# Fitting a helical minibinder to an RNase P protein

How does a small helical protein cover a surface that mixes oily side chains with charges? This site on the ribonuclease P protein component from Planctomycetota has aromatic and aliphatic groups, which favor burial, alongside arginines, lysines and an aspartate, which need water or a polar partner.

Target sequence: MPTFPQTHRMKAPAAFDRAYARRKSAADGVLVVYAVENGLPHPRLGCSVSRKAGGAVVRNRVKRLYREAFRLEQGQLPAGVDLVLIPRAGGPPTLAAVRASLVALARQAARKLGPPKGAV

Starting minibinder, 83 residues: MPEVVREFLKELEAAELLFEGILDDYDPNSVQAKATRRLLRLIRRLKRLVLFEGVTEEEAKRLGEESRRAVKRVFAIIRKYNQ

This is the structural model for those sequences.
Amino acid sequence: MPTFPQTHRMKAPAAFDRAYARRKSAADGVLVVYAVENGLPHPRLGCSVSRKAGGAVVRNRVKRLYREAFRLEQGQLPAGVDLVLIPRAGGPPTLAAVRASLVALARQAARKLGPPKGAV
Amino acid sequence: MPEVVREFLKELEAAELLFEGILDDYDPNSVQAKATRRLLRLIRRLKRLVLFEGVTEEEAKRLGEESRRAVKRVFAIIRKYNQ
């Protein structure tokens, strides 16, 4: 059974720095996703959600949706990458929309990194 | 619009969204927030340049390198003041 207590949040700005510098991203109408190698046997999640997404309640709902989508789709996500998720303009998406976009965009962004190092 | 320039514009749009979220994590008067706001002004100026005046592929490459250096400086400030 997959464990989730250690997710995460990419804990320091270093992961956002690395993701931006690596420049491997994909986007659709729901999300922008950056990917960067992390050297771990599993993915990690970072979120960047501005006040343009809404007030504090809306922003927290968006972050919860991203964390839940990540938890549910972890087995479908590329291993060995940090993923930074950023909302697109518009109203809050459904969990189903976030799940679909996360999987598709994470794969697209990670393919641009080249092959992952050997599997766990 | 040439492919290189279109990709640069997409990069600027994504960066704007990213740094707007980062900005909101900091006290407005913090060094991190001030540095991030300066970067956002640069990003928005570059977006306007591409959209309204146009840039060549060589200019997009050069401005992309300049913007990436500016981003690196902002993250260095963030790392310094988050310890």

All structures and effects here come from computation, with no experimental measurement. Each mutant is built on the running best, initially the starting design, and its substitutions carry forward only where stated.

## The hydrophobic patch

Q: Can I order Glu11Ala with Leu18Val without worrying about losing binding?

A: No, predicted binding drops sharply. In binder helix 1, Glu11 hydrogen-bonds to target Tyr20, while Leu18 rests on target Phe16, Tyr20 and Ile86 and makes a backbone hydrogen bond with Ser48. The mutant cannot be placed reliably. Valine may be too short for this patch, and alanine lacks the hydrogen-bonding group, but their effects cannot be separated.

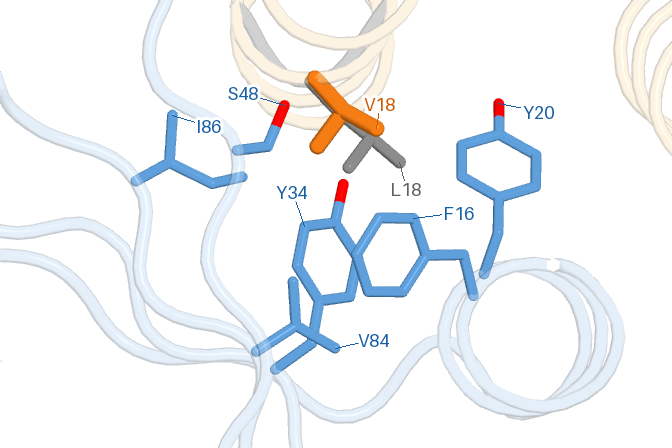
Leu18Val laid onto the earlier pose, with the old side chain gray, the new one orange, and target residues including Phe16, Tyr20 and Ile86 blue. Here and below, any dashes link polar atoms that lie close in one sampled model; the text counts only contacts that most of the models share.

Q: Relative to the running best, would Phe75Glu be expected to raise or lower binding?

A: Lower it greatly, by prediction. Binder Phe75, in helix 3, lies against target Pro13, Phe16 and Asp17. Glutamate yields no dependable complex, plausibly because it removes the nonpolar ring and brings a negative charge toward Asp17.

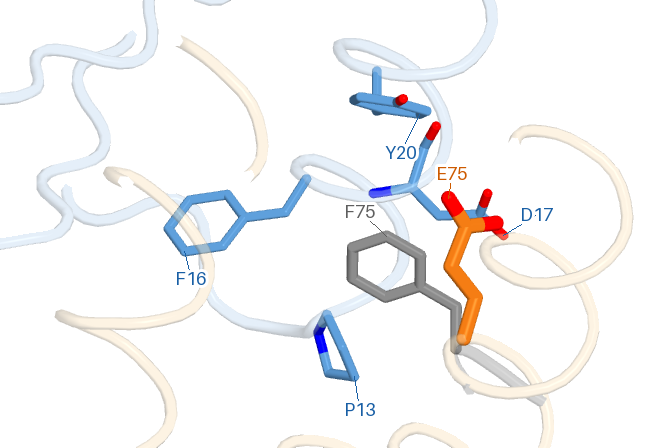
Phe75Glu laid onto the earlier pose, beside target Pro13, Phe16, Asp17 and Tyr20.

Q: Is binding impaired by Leu17Tyr?

A: Yes, severely, in the model. Binder Leu17, in helix 1, only grazes target Val32, Ser48, Ile86 and Pro87, yet tyrosine leaves the binding arrangement uncertain. A lightly touching residue may still have little room to grow.

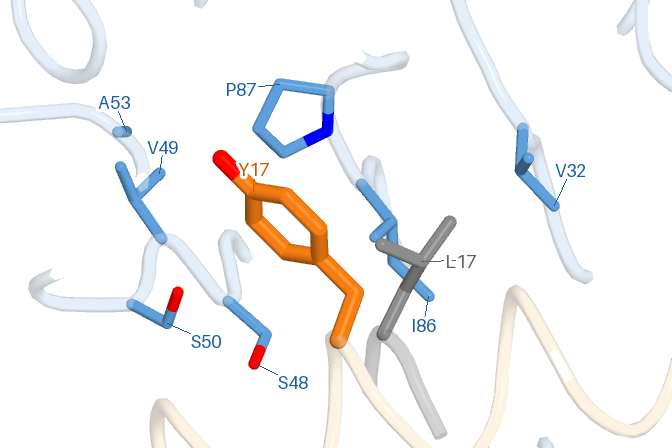
Leu17Tyr near target Val32, Ser48, Ile86 and Pro87.

## The charged rim and the length of helix 1

Q: Is the Arg68Tyr/Arg79Asn mutant going to bind the target worse?

A: No, about equally in the prediction, and the running best stays. In binder helix 3, Arg68 sits against the like-charged target Arg23, whereas neutral tyrosine contacts target Tyr20, Ala21 and Arg23. Binder Asn79 reduces a salt bridge with target Asp17 to a hydrogen bond. Target Tyr20 also gains binder Phe75 and loses Ala15. A gain and a loss may be cancelling.

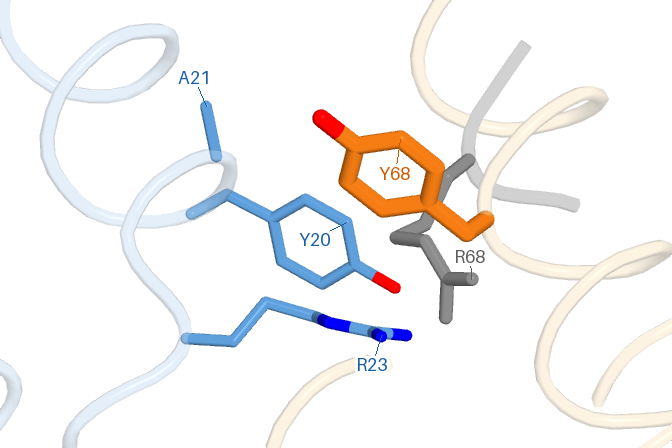
Arg68Tyr beside target Tyr20, Ala21 and Arg23.

Q: Can I order Ile22Phe with Ser67Tyr without risking binding?

A: No, binding is expected to fall steeply. Binder Ile22, in helix 1, leans on target Phe16, while Ser67, in helix 3, has no lasting target partner. No trustworthy complex emerges. Crowding by either new ring is possible.

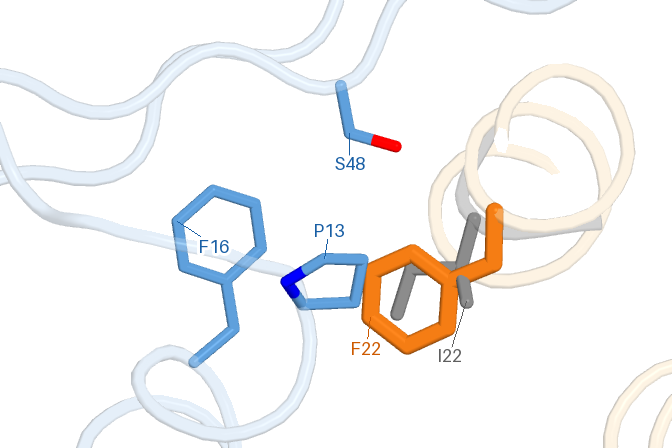
Ile22Phe near target Pro13, Phe16 and Ser48.

Q: Would Leu17Ile with Ile78Arg raise or lower binding relative to the running best?

A: Lower it substantially, the model suggests. Binder Leu17 skims the target around Val32 and Ile86, and Ile78, in helix 3, contacts target Pro13. The mutant's placement is unresolved. Isoleucine branches closer to the backbone than leucine, and arginine puts charge into a nonpolar contact, so either could contribute.

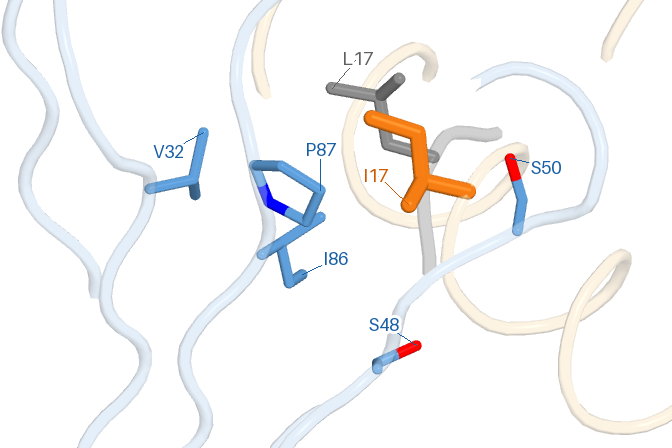
Leu17Ile near target Val32, Ser48, Ile86 and Pro87.

Q: Is binding impaired by Glu11Met with Gly21Asn?

A: Yes, predicted binding suffers badly, with no reliable geometry. Methionine cannot reproduce binder Glu11's hydrogen bond to target Tyr20. Binder Gly21, in helix 1, passes close to target Ser48, Val49 and Ser50, where an added side chain might collide. Neither substitution is tested alone.

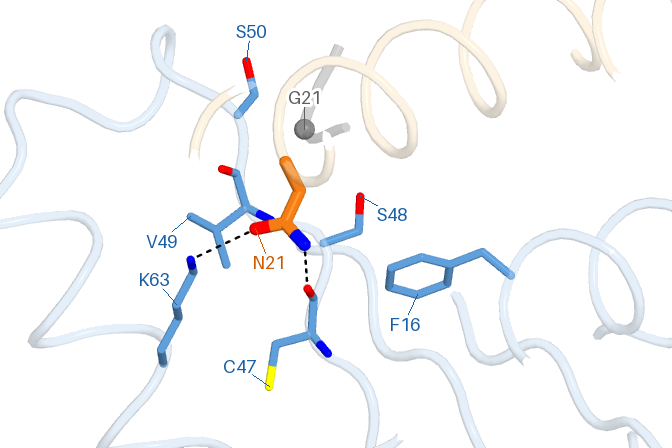
Gly21Asn beside target Ser48, Val49 and Ser50.

Q: Is the Arg68His mutant going to bind the target worse?

A: No, it is predicted to bind better, and it becomes the running best. Binder His68 keeps the contact with target Arg23 and adds a hydrogen bond to it. Being mostly neutral, histidine probably turns a repulsion into an attraction. Elsewhere, binder Ala15 leaves target Tyr20 and gains a backbone hydrogen bond with Tyr34, binder Leu18 also meets Tyr34, and binder Asp25 reaches target Pro13.

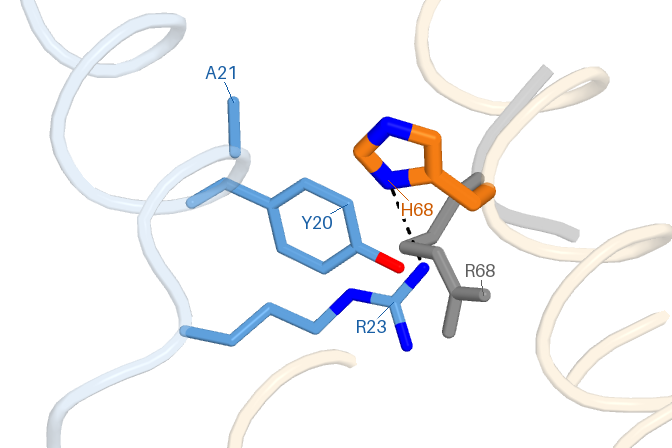
Arg68His beside target Tyr20, Ala21 and Arg23.

Q: Can I order Ile22Tyr without worrying about losing binding?

A: No, a large drop is predicted. Binder Ile22 now nestles against target Pro13 and Phe16, and tyrosine gives no credible placement. As with the earlier phenylalanine here, the ring may be too bulky.

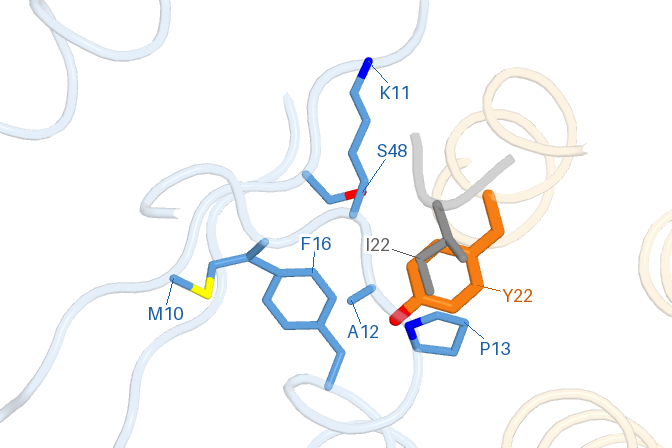
Ile22Tyr near target Pro13, Phe16 and Ser48.

Q: Relative to the running best, should Ala15His with Asp24Glu raise or lower binding?

A: Lower it markedly, by computation. In helix 1, binder Ala15 has its backbone hydrogen bond with target Tyr34. Binder Asp24 touches target Ser50 and Arg51, holding the arginine by a salt bridge and a hydrogen bond to its backbone. The mutant's contacts are uncertain. Glutamate keeps the charge but may overshoot, and histidine may crowd Tyr34.

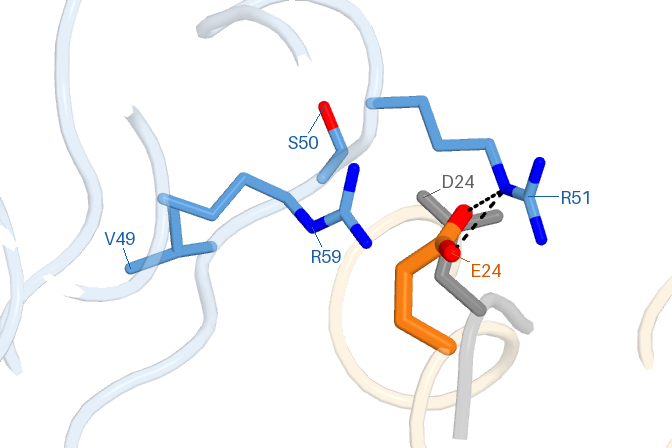
Asp24Glu beside target Val49, Ser50, Arg51 and Arg59.

## The target helix bearing Phe16, Asp17 and Tyr20

Q: Is binding impaired by Val71Met with Ile78Met?

A: Yes, modelled binding is impaired. In binder helix 3, Met71 contacts target Tyr20 as valine does, but Met78 retains little of isoleucine's contact with target Ala14. Binder Leu18 loses target Phe16, although binder Ile22 gains a backbone hydrogen bond with target Ser48. The longer, more flexible side chains may seat the helices less snugly.

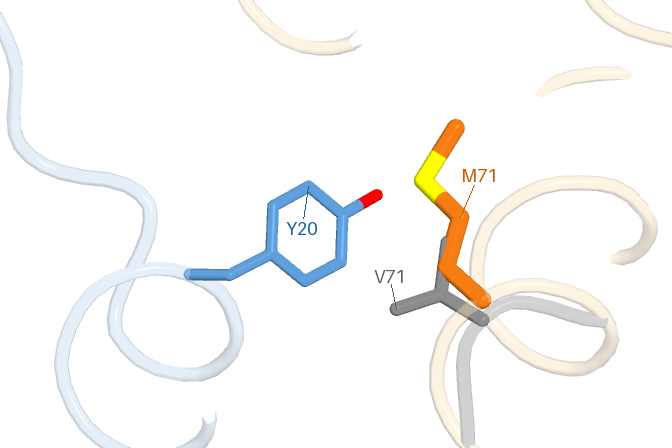
Val71Met beside target Tyr20.

Q: Is the Phe75Leu mutant going to bind the target worse?

A: Yes, far worse in the prediction. Binder Phe75 lies on target Phe16 and Asp17, whereas leucine touches Asp17 and Tyr20. Binder Ala15 and Phe19 gain contact with Tyr20, and binder Ala14 gains a backbone hydrogen bond with target Tyr34, without compensating. Ring-to-ring contact with Phe16 seems to matter beyond hydrophobicity alone.

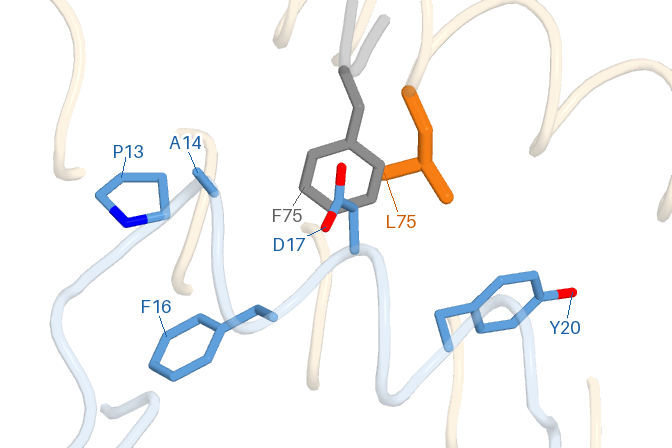
Phe75Leu among target Phe16, Asp17 and Tyr20.

Q: Can I order Phe19Leu and expect to keep binding?

A: No, computed binding falls a long way, and the complex becomes ill-defined. Binder Phe19, in helix 1, merely brushes target Tyr20, so its contacts do not explain the loss.

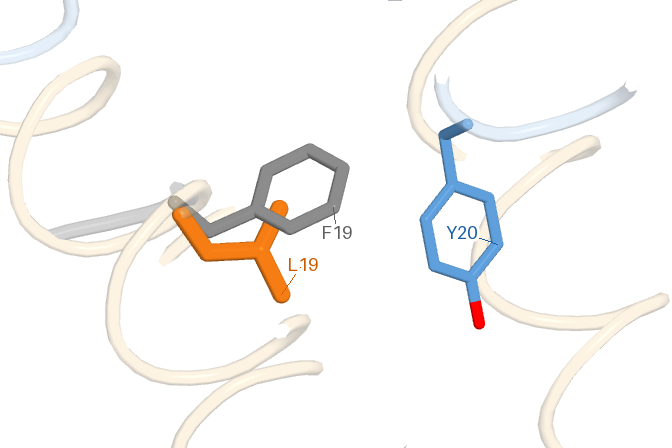
Phe19Leu beside target Tyr20.

Q: Would Arg79Lys raise or lower binding relative to the running best?

A: Neither; predicted binding is about unchanged, and arginine stays. In binder helix 3, lysine preserves the salt bridge with target Asp17 and lies against it, though a bridge between binder Glu11 and target Arg23 lapses. Either positive side chain appears to serve.

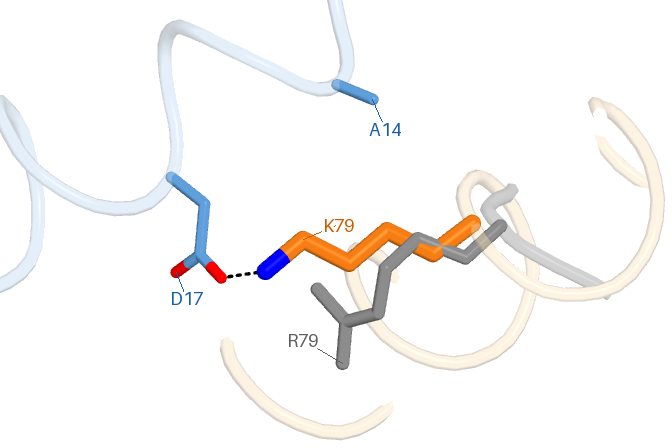
Arg79Lys near target Ala14 and Asp17.

Q: Is binding impaired by Leu17Asp with Phe75Tyr?

A: Yes, heavily by prediction, and no convincing complex forms. Binder Leu17 lightly touches target Val32, Ser48, Ile86, Pro87 and Arg88. Despite that arginine, shielding an aspartate from water here could be costly. Tyrosine meanwhile adds a hydroxyl where binder Phe75 meets target Phe16 and Asp17, so the cause remains open.

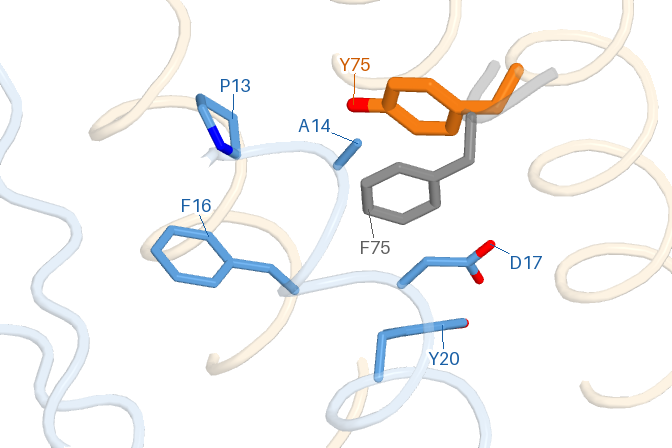
Phe75Tyr laid onto the earlier pose, beside target Pro13, Phe16, Asp17 and Tyr20.

Q: Is the Ala15Ser/Phe75Tyr mutant going to bind the target worse?

A: Yes, it is expected to bind much worse. Binder Ser15 retains the backbone hydrogen bond with target Tyr34, but Tyr75 leaves target Phe16, touching Asp17 and Ala21. Binder Leu18 also loses Phe16 and Asp25 loses target Pro13, while binder Phe19 gains target Tyr20. The hydroxyl may displace the ring, though serine could share responsibility.

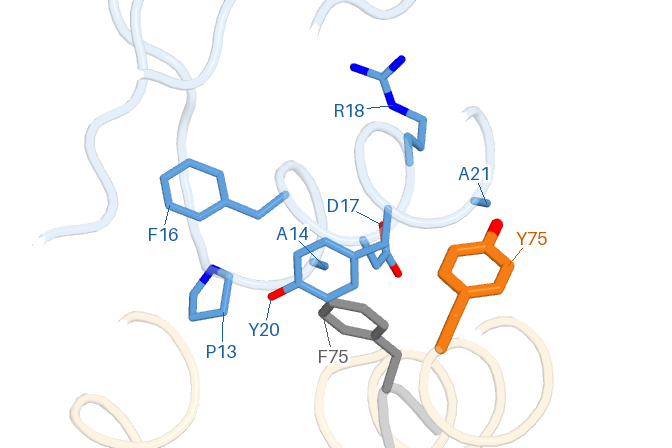
Phe75Tyr among target Phe16, Asp17, Tyr20 and Ala21.

## Target Tyr20 and the interface margins

Q: Can I order His68Tyr without worrying about losing binding?

A: No, binding is predicted to drop. Binder Tyr68 spreads over target Tyr20, Ala21 and Arg23 but lacks histidine's hydrogen bond to Arg23. In this setting, the polar pairing appears worth more than the broader contact.

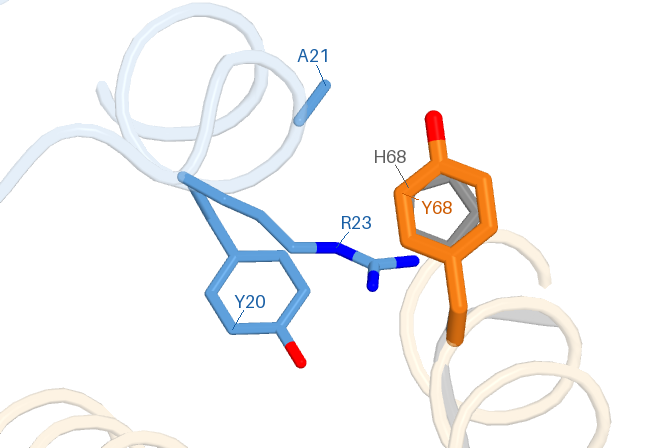
His68Tyr beside target Tyr20, Ala21 and Arg23.

Q: Relative to the running best, would Leu23Arg with Asn82Asp raise or lower binding?

A: Raise it greatly, by prediction, and both substitutions carry forward. Neither original residue touches the target consistently. The binder's new Arg23, in helix 1, lies near the like-charged target Arg51, and its Asp82, in helix 3, just reaches target Ala14. Binder Phe19 gains target Tyr20, while Glu11 loses its bridge to target Arg23. These contacts do not explain the gain, and neither substitution can be credited alone.

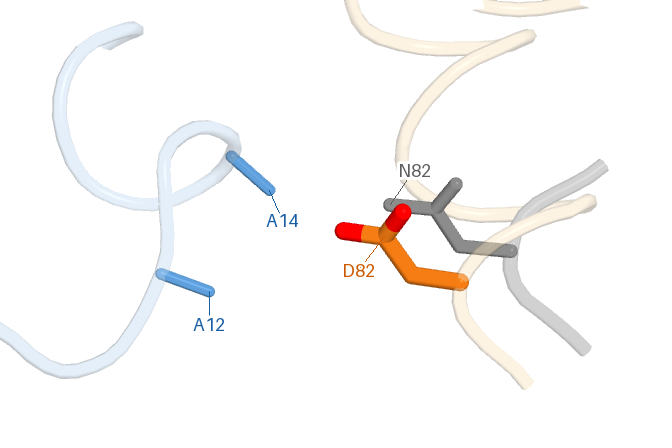
Asn82Asp near target Ala12 and Ala14.

Q: Is binding impaired by Val71Gly?

A: Not at all; predicted binding is greatly enhanced, and glycine is kept. Binder Val71 presses on target Tyr20, which glycine scarcely meets. Binder Ser67 now forms a backbone hydrogen bond with Tyr20, and binder Glu11 and Glu65 form salt bridges with target Arg23, which gives up its hydrogen bond to His68. Glycine usually destabilizes a helix, but removing the side chain may let helix 3 settle closer.

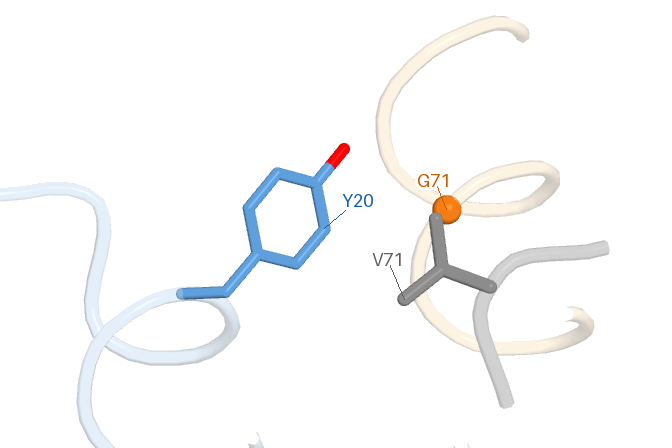
Val71Gly beside target Tyr20.

## The whole interface

The overall best carries Leu23Arg, Arg68His, Val71Gly and Asn82Asp. It has a confidently modelled interface and is predicted to bind far better than the start.

Final sequence: MPEVVREFLKELEAAELLFEGIRDDYDPNSVQAKATRRLLRLIRRLKRLVLFEGVTEEEAKRLGEESHRAGKRVFAIIRKYDQ

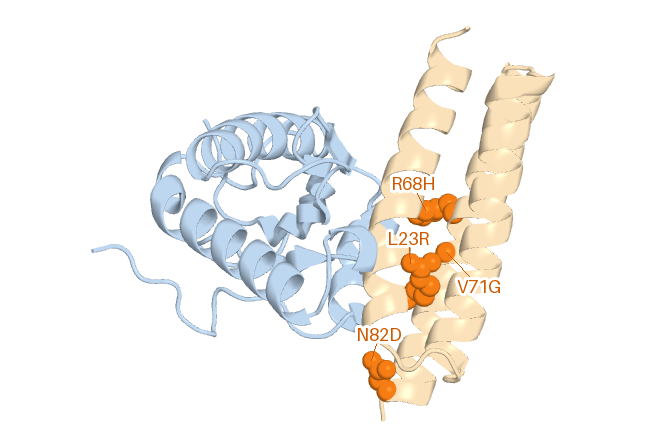
The final complex, with the target pale blue, the binder pale orange, and side chains that differ from the start as orange spheres.

Along binder helix 1, the predictions favor aliphatic side chains: Leu17 on target Ile86, Leu18 on target Tyr20, Tyr34 and Ile86, and Ile22 on target Pro13 and Phe16. They also favor aromatic Phe19 beside target Tyr20. The binder retains small residues at 15 and 21, although alternatives there appear only in double mutants.

Along helix 3, they favor phenylalanine at 75 against target Phe16, glycine at 71 beside target Tyr20, and histidine at 68, which finally hydrogen-bonds to the backbone of target Tyr20 and Ala21.

Around this core, the modelled charges are mostly complementary. Binder Glu11 and Glu65 pair with target Arg23, Glu20 with target Lys52, Asp24 with target Arg51, and arginine or lysine at 79 with target Asp17. Binder Arg23 and Asp82 are favored together, for unclear reasons.

The predictions argue against bulky rings at binder positions 17 and 22, arginine or tyrosine in place of histidine at 68, and replacing either Phe19 or Phe75, even with hydrophobic leucine.